Mutating a minibinder against a DUF4242 protein

The target is a DUF4242 domain-containing protein from Rhodobacterales.

Target sequence: MSLQLLCRLDTTDPAALRAALSDDAEDQRNAGLSLLQLWTEDGANTLWCLFEANDRAKAEAWLQRAAADTHGRRAGVTGSQAHFLRTA

Starting minibinder: SKEEELFKIFTSLMLEAIRSGNAKAYDKLFVAFMAILGGKMSPETELIFANKIIKELEKKLEEKPNEELRAILVSMRSFRRRTKKEMAQ

Every structure and outcome here is a model's prediction, not a laboratory measurement.

Problem: Binder Gly39 grazes target Thr70 and Arg73, while binder Phe79 rests against Asp69 and His71. What happens on changing glycine 39 to leucine and phenylalanine 79 to lysine?

Solution: The pair is a predicted gain and becomes the parent sequence. Leu39 packs against Thr70 and Arg73, while Lys79 keeps its neighbors, salt-bridging to Asp69 and hydrogen-bonding to His71. Either mutation could be responsible.

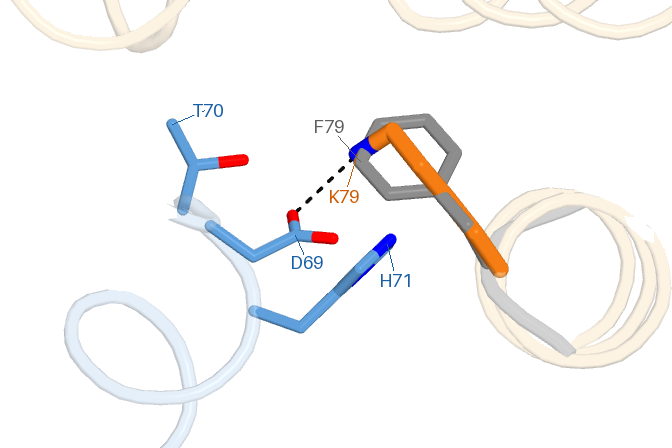
Phenylalanine 79 (gray) to lysine (orange), with target Asp69, Thr70 and His71 in blue. Each close-up shows one of several predicted models, with close polar atoms joined by dashes; some don't hold up in repeat predictions, and the text doesn't count them.

Problem: Binder Lys79 now bonds with target Asp69 and His71. How does lysine 79 to tyrosine compare?

Solution: It ranks about the same, so lysine stays. Tyrosine loses both bonds but still lies against both residues, suggesting that covering this spot matters more than charge.

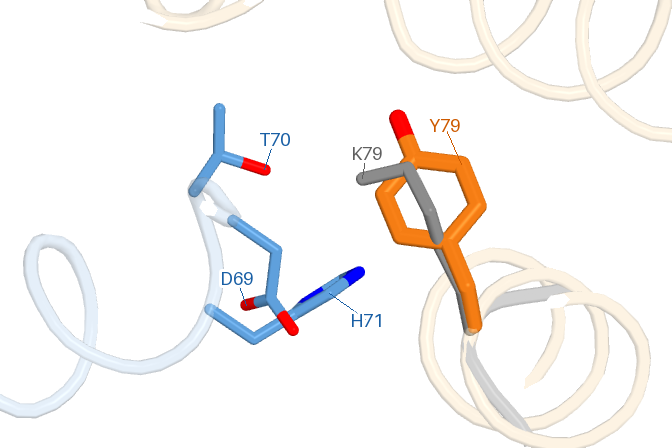
Lysine 79 to tyrosine, beside target Asp69, Thr70 and His71.

Problem: Binder Val31 sits against target Gln64 and Ala68, and binder Val74 against Glu26 and Asn30. What about valine 31 to glutamine with valine 74 to asparagine?

Solution: The variant is far less likely to bind, by the model, which cannot place it reliably. Polar amides may be poor substitutes for compact, greasy side chains, though neither mutation can be blamed individually.

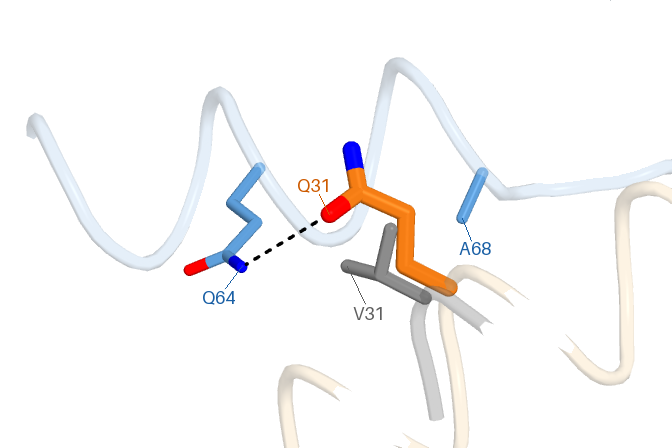
Valine 31 to glutamine, near target Gln64 and Ala68.

Problem: Binder Gly38 brushes target Thr70 and Arg74, and binder Arg81 hydrogen-bonds to the backbone of Asp23. What follows from glycine 38 to glutamine plus arginine 81 to asparagine?

Solution: A large predicted loss, with no dependable binding arrangement. Glutamine might crowd the space that glycine leaves, or asparagine might be too short to replace arginine.

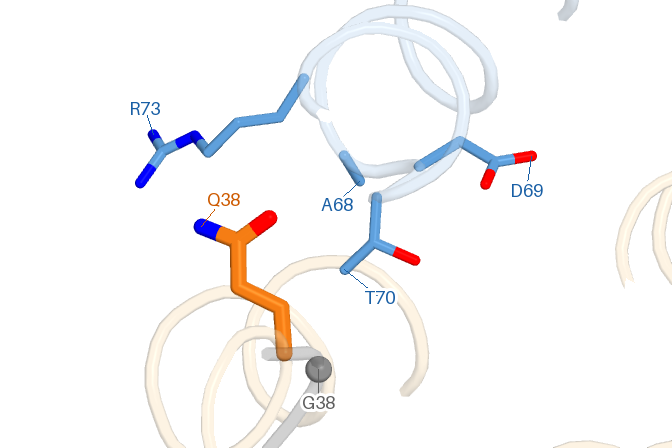
Glycine 38 to glutamine, with target Ala68, Asp69, Thr70 and Arg73.

Problem: Binder Glu46 forms a salt bridge with target Arg74, and binder Val74 meets Glu26 and Asn30. How do glutamate 46 to glutamine and valine 74 to serine fare together?

Solution: The prediction hardly moves, and the parent sequence stands. Gln46 only skims the target, but Ser74 keeps Asn30 and hydrogen-bonds to target Asp27. The new bond may offset the lost bridge, or both changes may matter little.

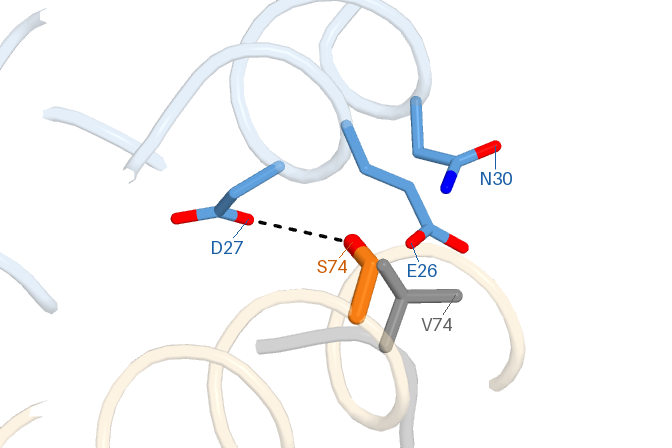
Valine 74 to serine, near target Glu26, Asp27 and Asn30.

Problem: Binder Gly38 lies just off target Thr70 and Arg74, and binder Ser78 lightly touches Asp23, Asp24 and Asp27. What does glycine 38 to tyrosine with serine 78 to histidine do?

Solution: It ranks far worse, and its placement is uncertain. Both mutations put rings where small residues were, so crowding at either site is plausible.

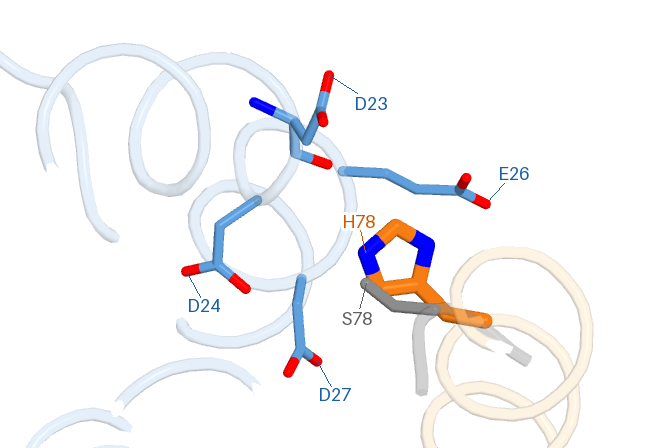
Serine 78 to histidine, facing target Asp23, Asp24, Glu26 and Asp27.

Problem: Binder Glu46 pairs with target Arg74. What is the effect of glutamate 46 to isoleucine?

Solution: This mutation is expected to hurt. Ile46 hardly reaches Arg74, and binder Ser75 and Lys79 lose hydrogen bonds. Since the glutamine variant held level without the bridge, polarity may matter here as well as charge.

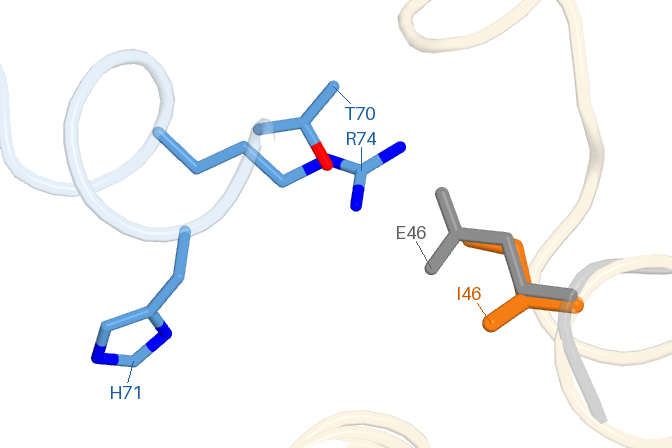
Glutamate 46 to isoleucine, beside target Thr70, His71 and Arg74.

Problem: Binder Arg82 bridges to target Asp24 and leans on His71. Where does arginine 82 to leucine rank?

Solution: Below the parent sequence, with no trustworthy pose. Leucine offers bulk but no positive charge, probably a poor match for this acidic patch.

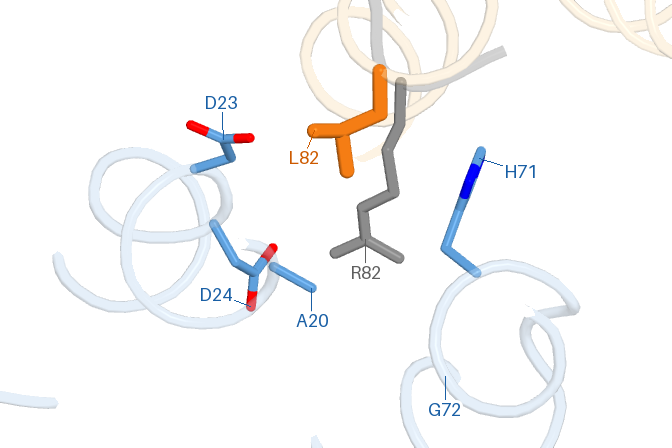
Arginine 82 to leucine, near target Asp23, Asp24 and His71.

Problem: Binder Val74 contacts target Glu26 and Asn30, while binder Arg82 holds Asp24 and His71. What comes of valine 74 to leucine and arginine 82 to threonine?

Solution: The pair is predicted to weaken binding. The binder docks differently, with Thr82 hydrogen-bonded to target Glu52 and Leu74 lacking a consistent partner. Losing the arginine may explain this, though Leu74 could contribute.

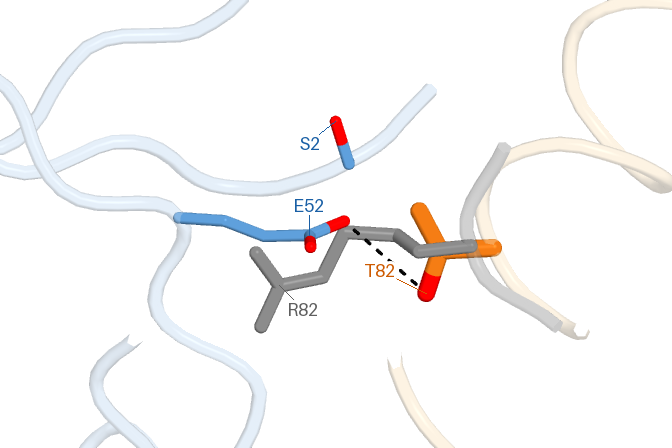
Arginine 82 to threonine, with the binders superimposed near target Ser2 and Glu52.

Problem: Binder Lys79 spans target Asp69 and His71. How does lysine 79 to asparagine fare?

Solution: It ranks worse. Asn79 keeps His71, including a backbone hydrogen bond, but loses Asp69. Lysine and tyrosine both touch the two, so reach seems to be what asparagine lacks.

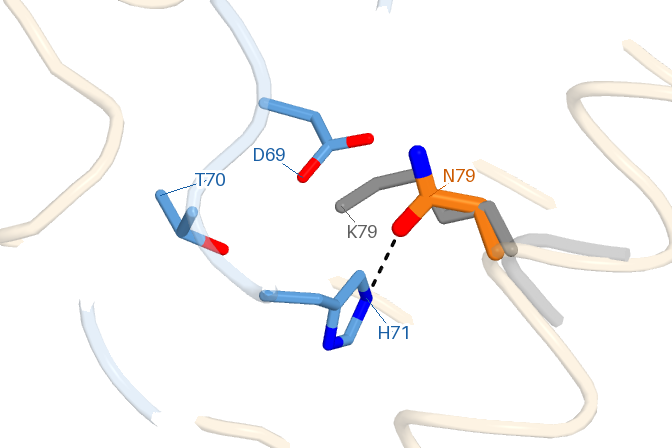
Lysine 79 to asparagine, beside target Asp69, Thr70 and His71.

Problem: Binder Ser75 hydrogen-bonds to target Asp27 and Arg65. What happens with serine 75 to aspartate?

Solution: The model predicts a large loss and settles on no convincing complex. Aspartate could pair with Arg65 in principle, but it is larger than serine and probably repels target Asp27.

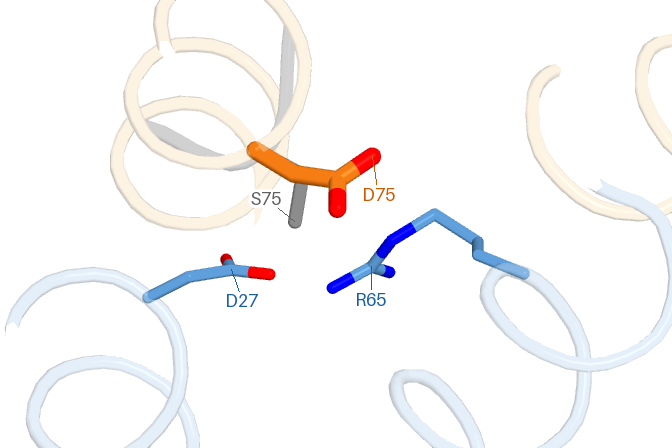
Serine 75 to aspartate, with target Asp27 and Arg65.

Problem: The binder's own Asp27 packs against target Arg65 and forms a salt bridge with it. What does aspartate 27 to tyrosine change?

Solution: The variant is less likely to bind, by the model. Tyr27 touches Ala61 and hydrogen-bonds to Arg65, but binder Phe30 loses Arg65 and Val31 loses Ala68. The ring may disturb the packing along its helix.

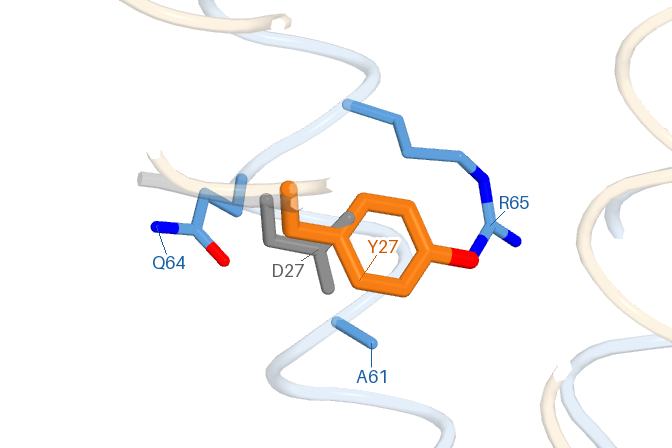
Binder aspartate 27 to tyrosine, near target Ala61, Gln64 and Arg65.

Problem: Binder Ala71 makes only glancing contact with target Arg65. What about alanine 71 to aspartate?

Solution: This is a large predicted gain, and the variant becomes the parent sequence. Asp71 salt-bridges to target Lys58 and hydrogen-bonds to Asn30. The acid apparently engages a positive charge that alanine left unused, outweighing some lost packing elsewhere.

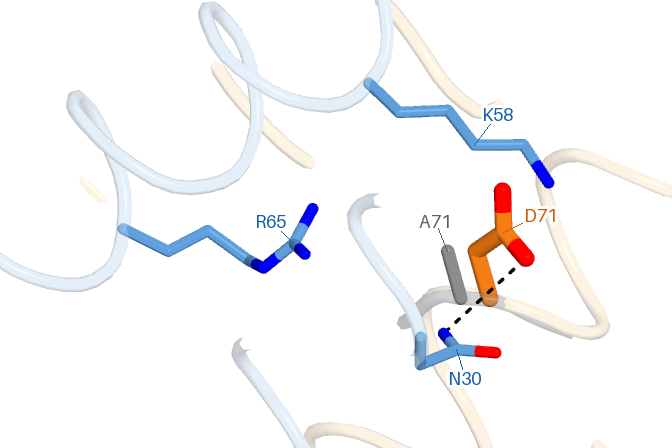
Alanine 71 to aspartate, with target Asn30, Lys58 and Arg65.

Problem: Binder Asp27 still bridges to target Arg65. How does aspartate 27 to leucine compare?

Solution: The ranking is essentially unchanged, and aspartate stays. Leu27 trades the bridge for packing against Ala61 and Gln64. The charge looks dispensable, which suggests that tyrosine's trouble was its size or shape.

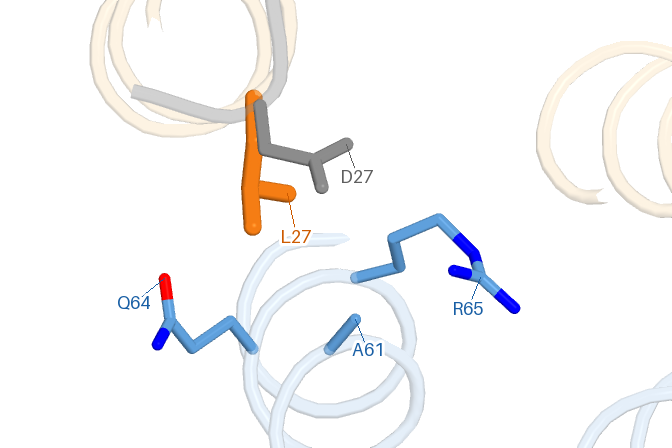
Binder aspartate 27 to leucine, near target Ala61, Gln64 and Arg65.

Problem: Binder Pro43, in the third helix, just grazes target Arg74. What follows from proline 43 to leucine?

Solution: It is expected to help, and is carried into the parent sequence. Leu43 is equally marginal against Arg74, so its own contacts do not explain the result. Replacing proline may let the helix settle differently: binder Met34 gains a backbone hydrogen bond to Arg73, Leu39 regains Thr70 and Arg82 bridges to target Asp27, although Asp71 loses its bond to Asn30.

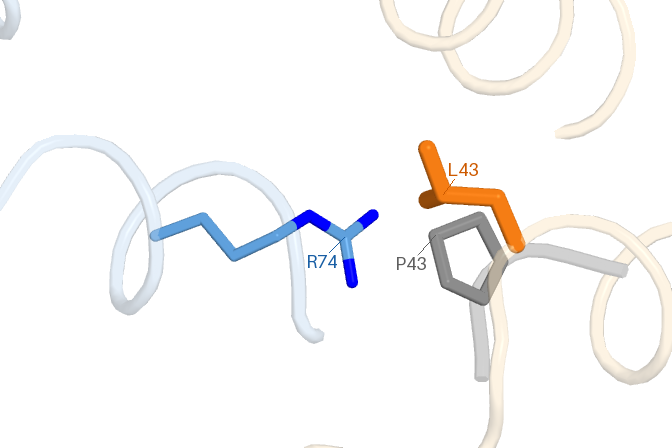
Proline 43 to leucine, beside target Arg74.

Problem: Binder Thr11, in the first helix, has no lasting contact with the target. What does threonine 11 to valine do?

Solution: The model sees little difference, and threonine stays. Valine is similar in shape and likewise stays clear of the interface.

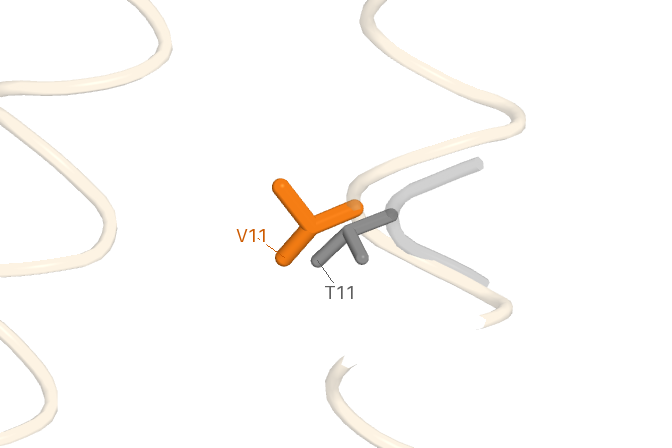
Threonine 11 to valine, with no target residue close enough to draw.

Problem: Binder Met14 also lacks a regular target partner. How does methionine 14 to glutamine fare?

Solution: It ranks level with the parent sequence and is not kept. Gln14 finds no partner either, and new packing between binder Leu43 and target Arg74 brings no evident benefit.

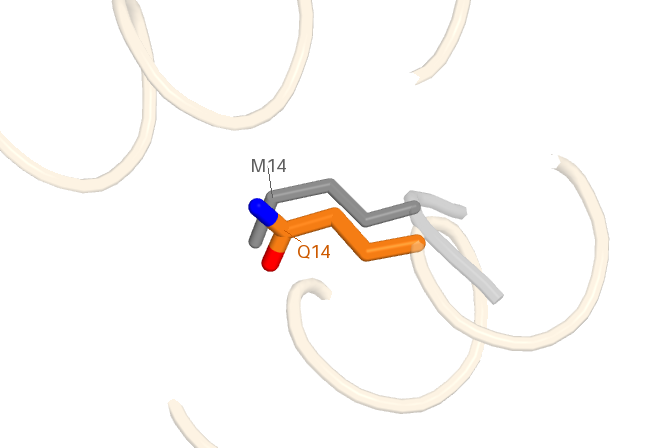
Methionine 14 to glutamine, with no target residue close enough to draw.

Problem: Binder Arg82 now bridges to target Asp24 and Asp27 and rests on Asp23 and His71. What is the effect of arginine 82 to phenylalanine?

Solution: Binding is predicted to weaken sharply. Phe82 packs against Ala20 and His71, but the bridges vanish, and binder Phe30 and Met34 lose Asp69. As with leucine and threonine, an uncharged side chain seems unable to serve this cluster of acids.

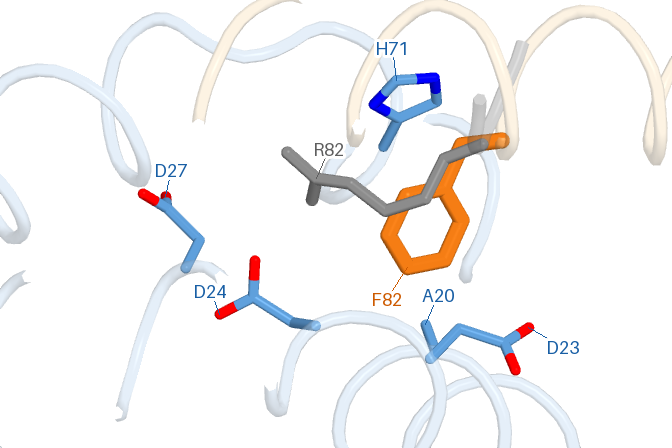
Arginine 82 to phenylalanine, among target Ala20, Asp23, Asp24, Asp27 and His71.

Problem: Binder Arg81 forms a salt bridge with target Glu26. What happens with arginine 81 to glutamate?

Solution: The variant ranks far worse and cannot be placed with confidence. Reversing the charge probably turns attraction into repulsion. The earlier variant with asparagine here also fits a need for arginine, though it carried another mutation.

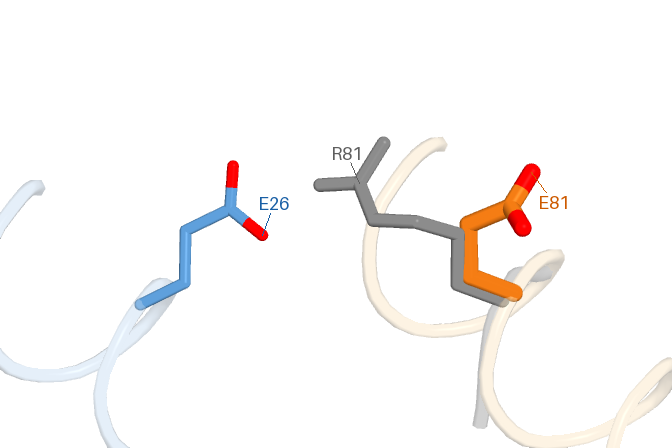
Arginine 81 to glutamate, superimposed on the parent complex beside target Glu26.

The best design combines glycine 39 to leucine, proline 43 to leucine, alanine 71 to aspartate and phenylalanine 79 to lysine. It ranks far better than the start, and its predicted interface is confident.

Final sequence: SKEEELFKIFTSLMLEAIRSGNAKAYDKLFVAFMAILGLKMSLETELIFANKIIKELEKKLEEKPNEELRDILVSMRSKRRRTKKEMAQ

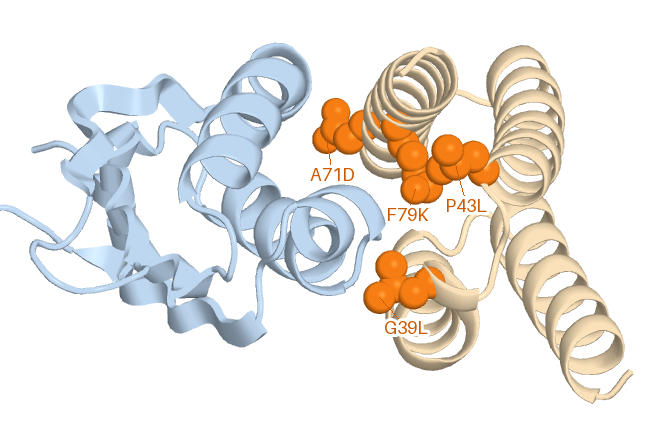
The final complex, with the target pale blue, the binder pale orange and the mutated side chains as orange spheres.

The predictions favor a binder whose fourth helix matches the target's charges. At one end, binder Glu67 and Asp71 meet target Lys58. Toward the other, binder Arg81, Arg82 and Lys85 face the acidic run of Asp23, Asp24, Glu26 and Asp27, while binder Glu86 pairs with Arg74. In between, the model prefers serine over aspartate at binder position 75, and a side chain at 79 long enough to cover target Asp69 and His71, such as lysine or tyrosine.

The binder's second helix supplies hydrophobic packing, with Phe30, Val31, Met34 and Leu39 lying along the target from Gln64 to Arg73. Binder position 27 accepts aspartate or leucine. In the third helix, the predictions favor leucine over proline at 43 and a polar residue at 46, facing target Arg74.

They argue against removing the positive charge at binder position 82, putting an acid at 75 or 81, shortening 79, and placing tyrosine at 27 or isoleucine at 46. Enlarging Gly38 or Ser78 and making Val31 polar also look risky, though those mutations appear only in pairs.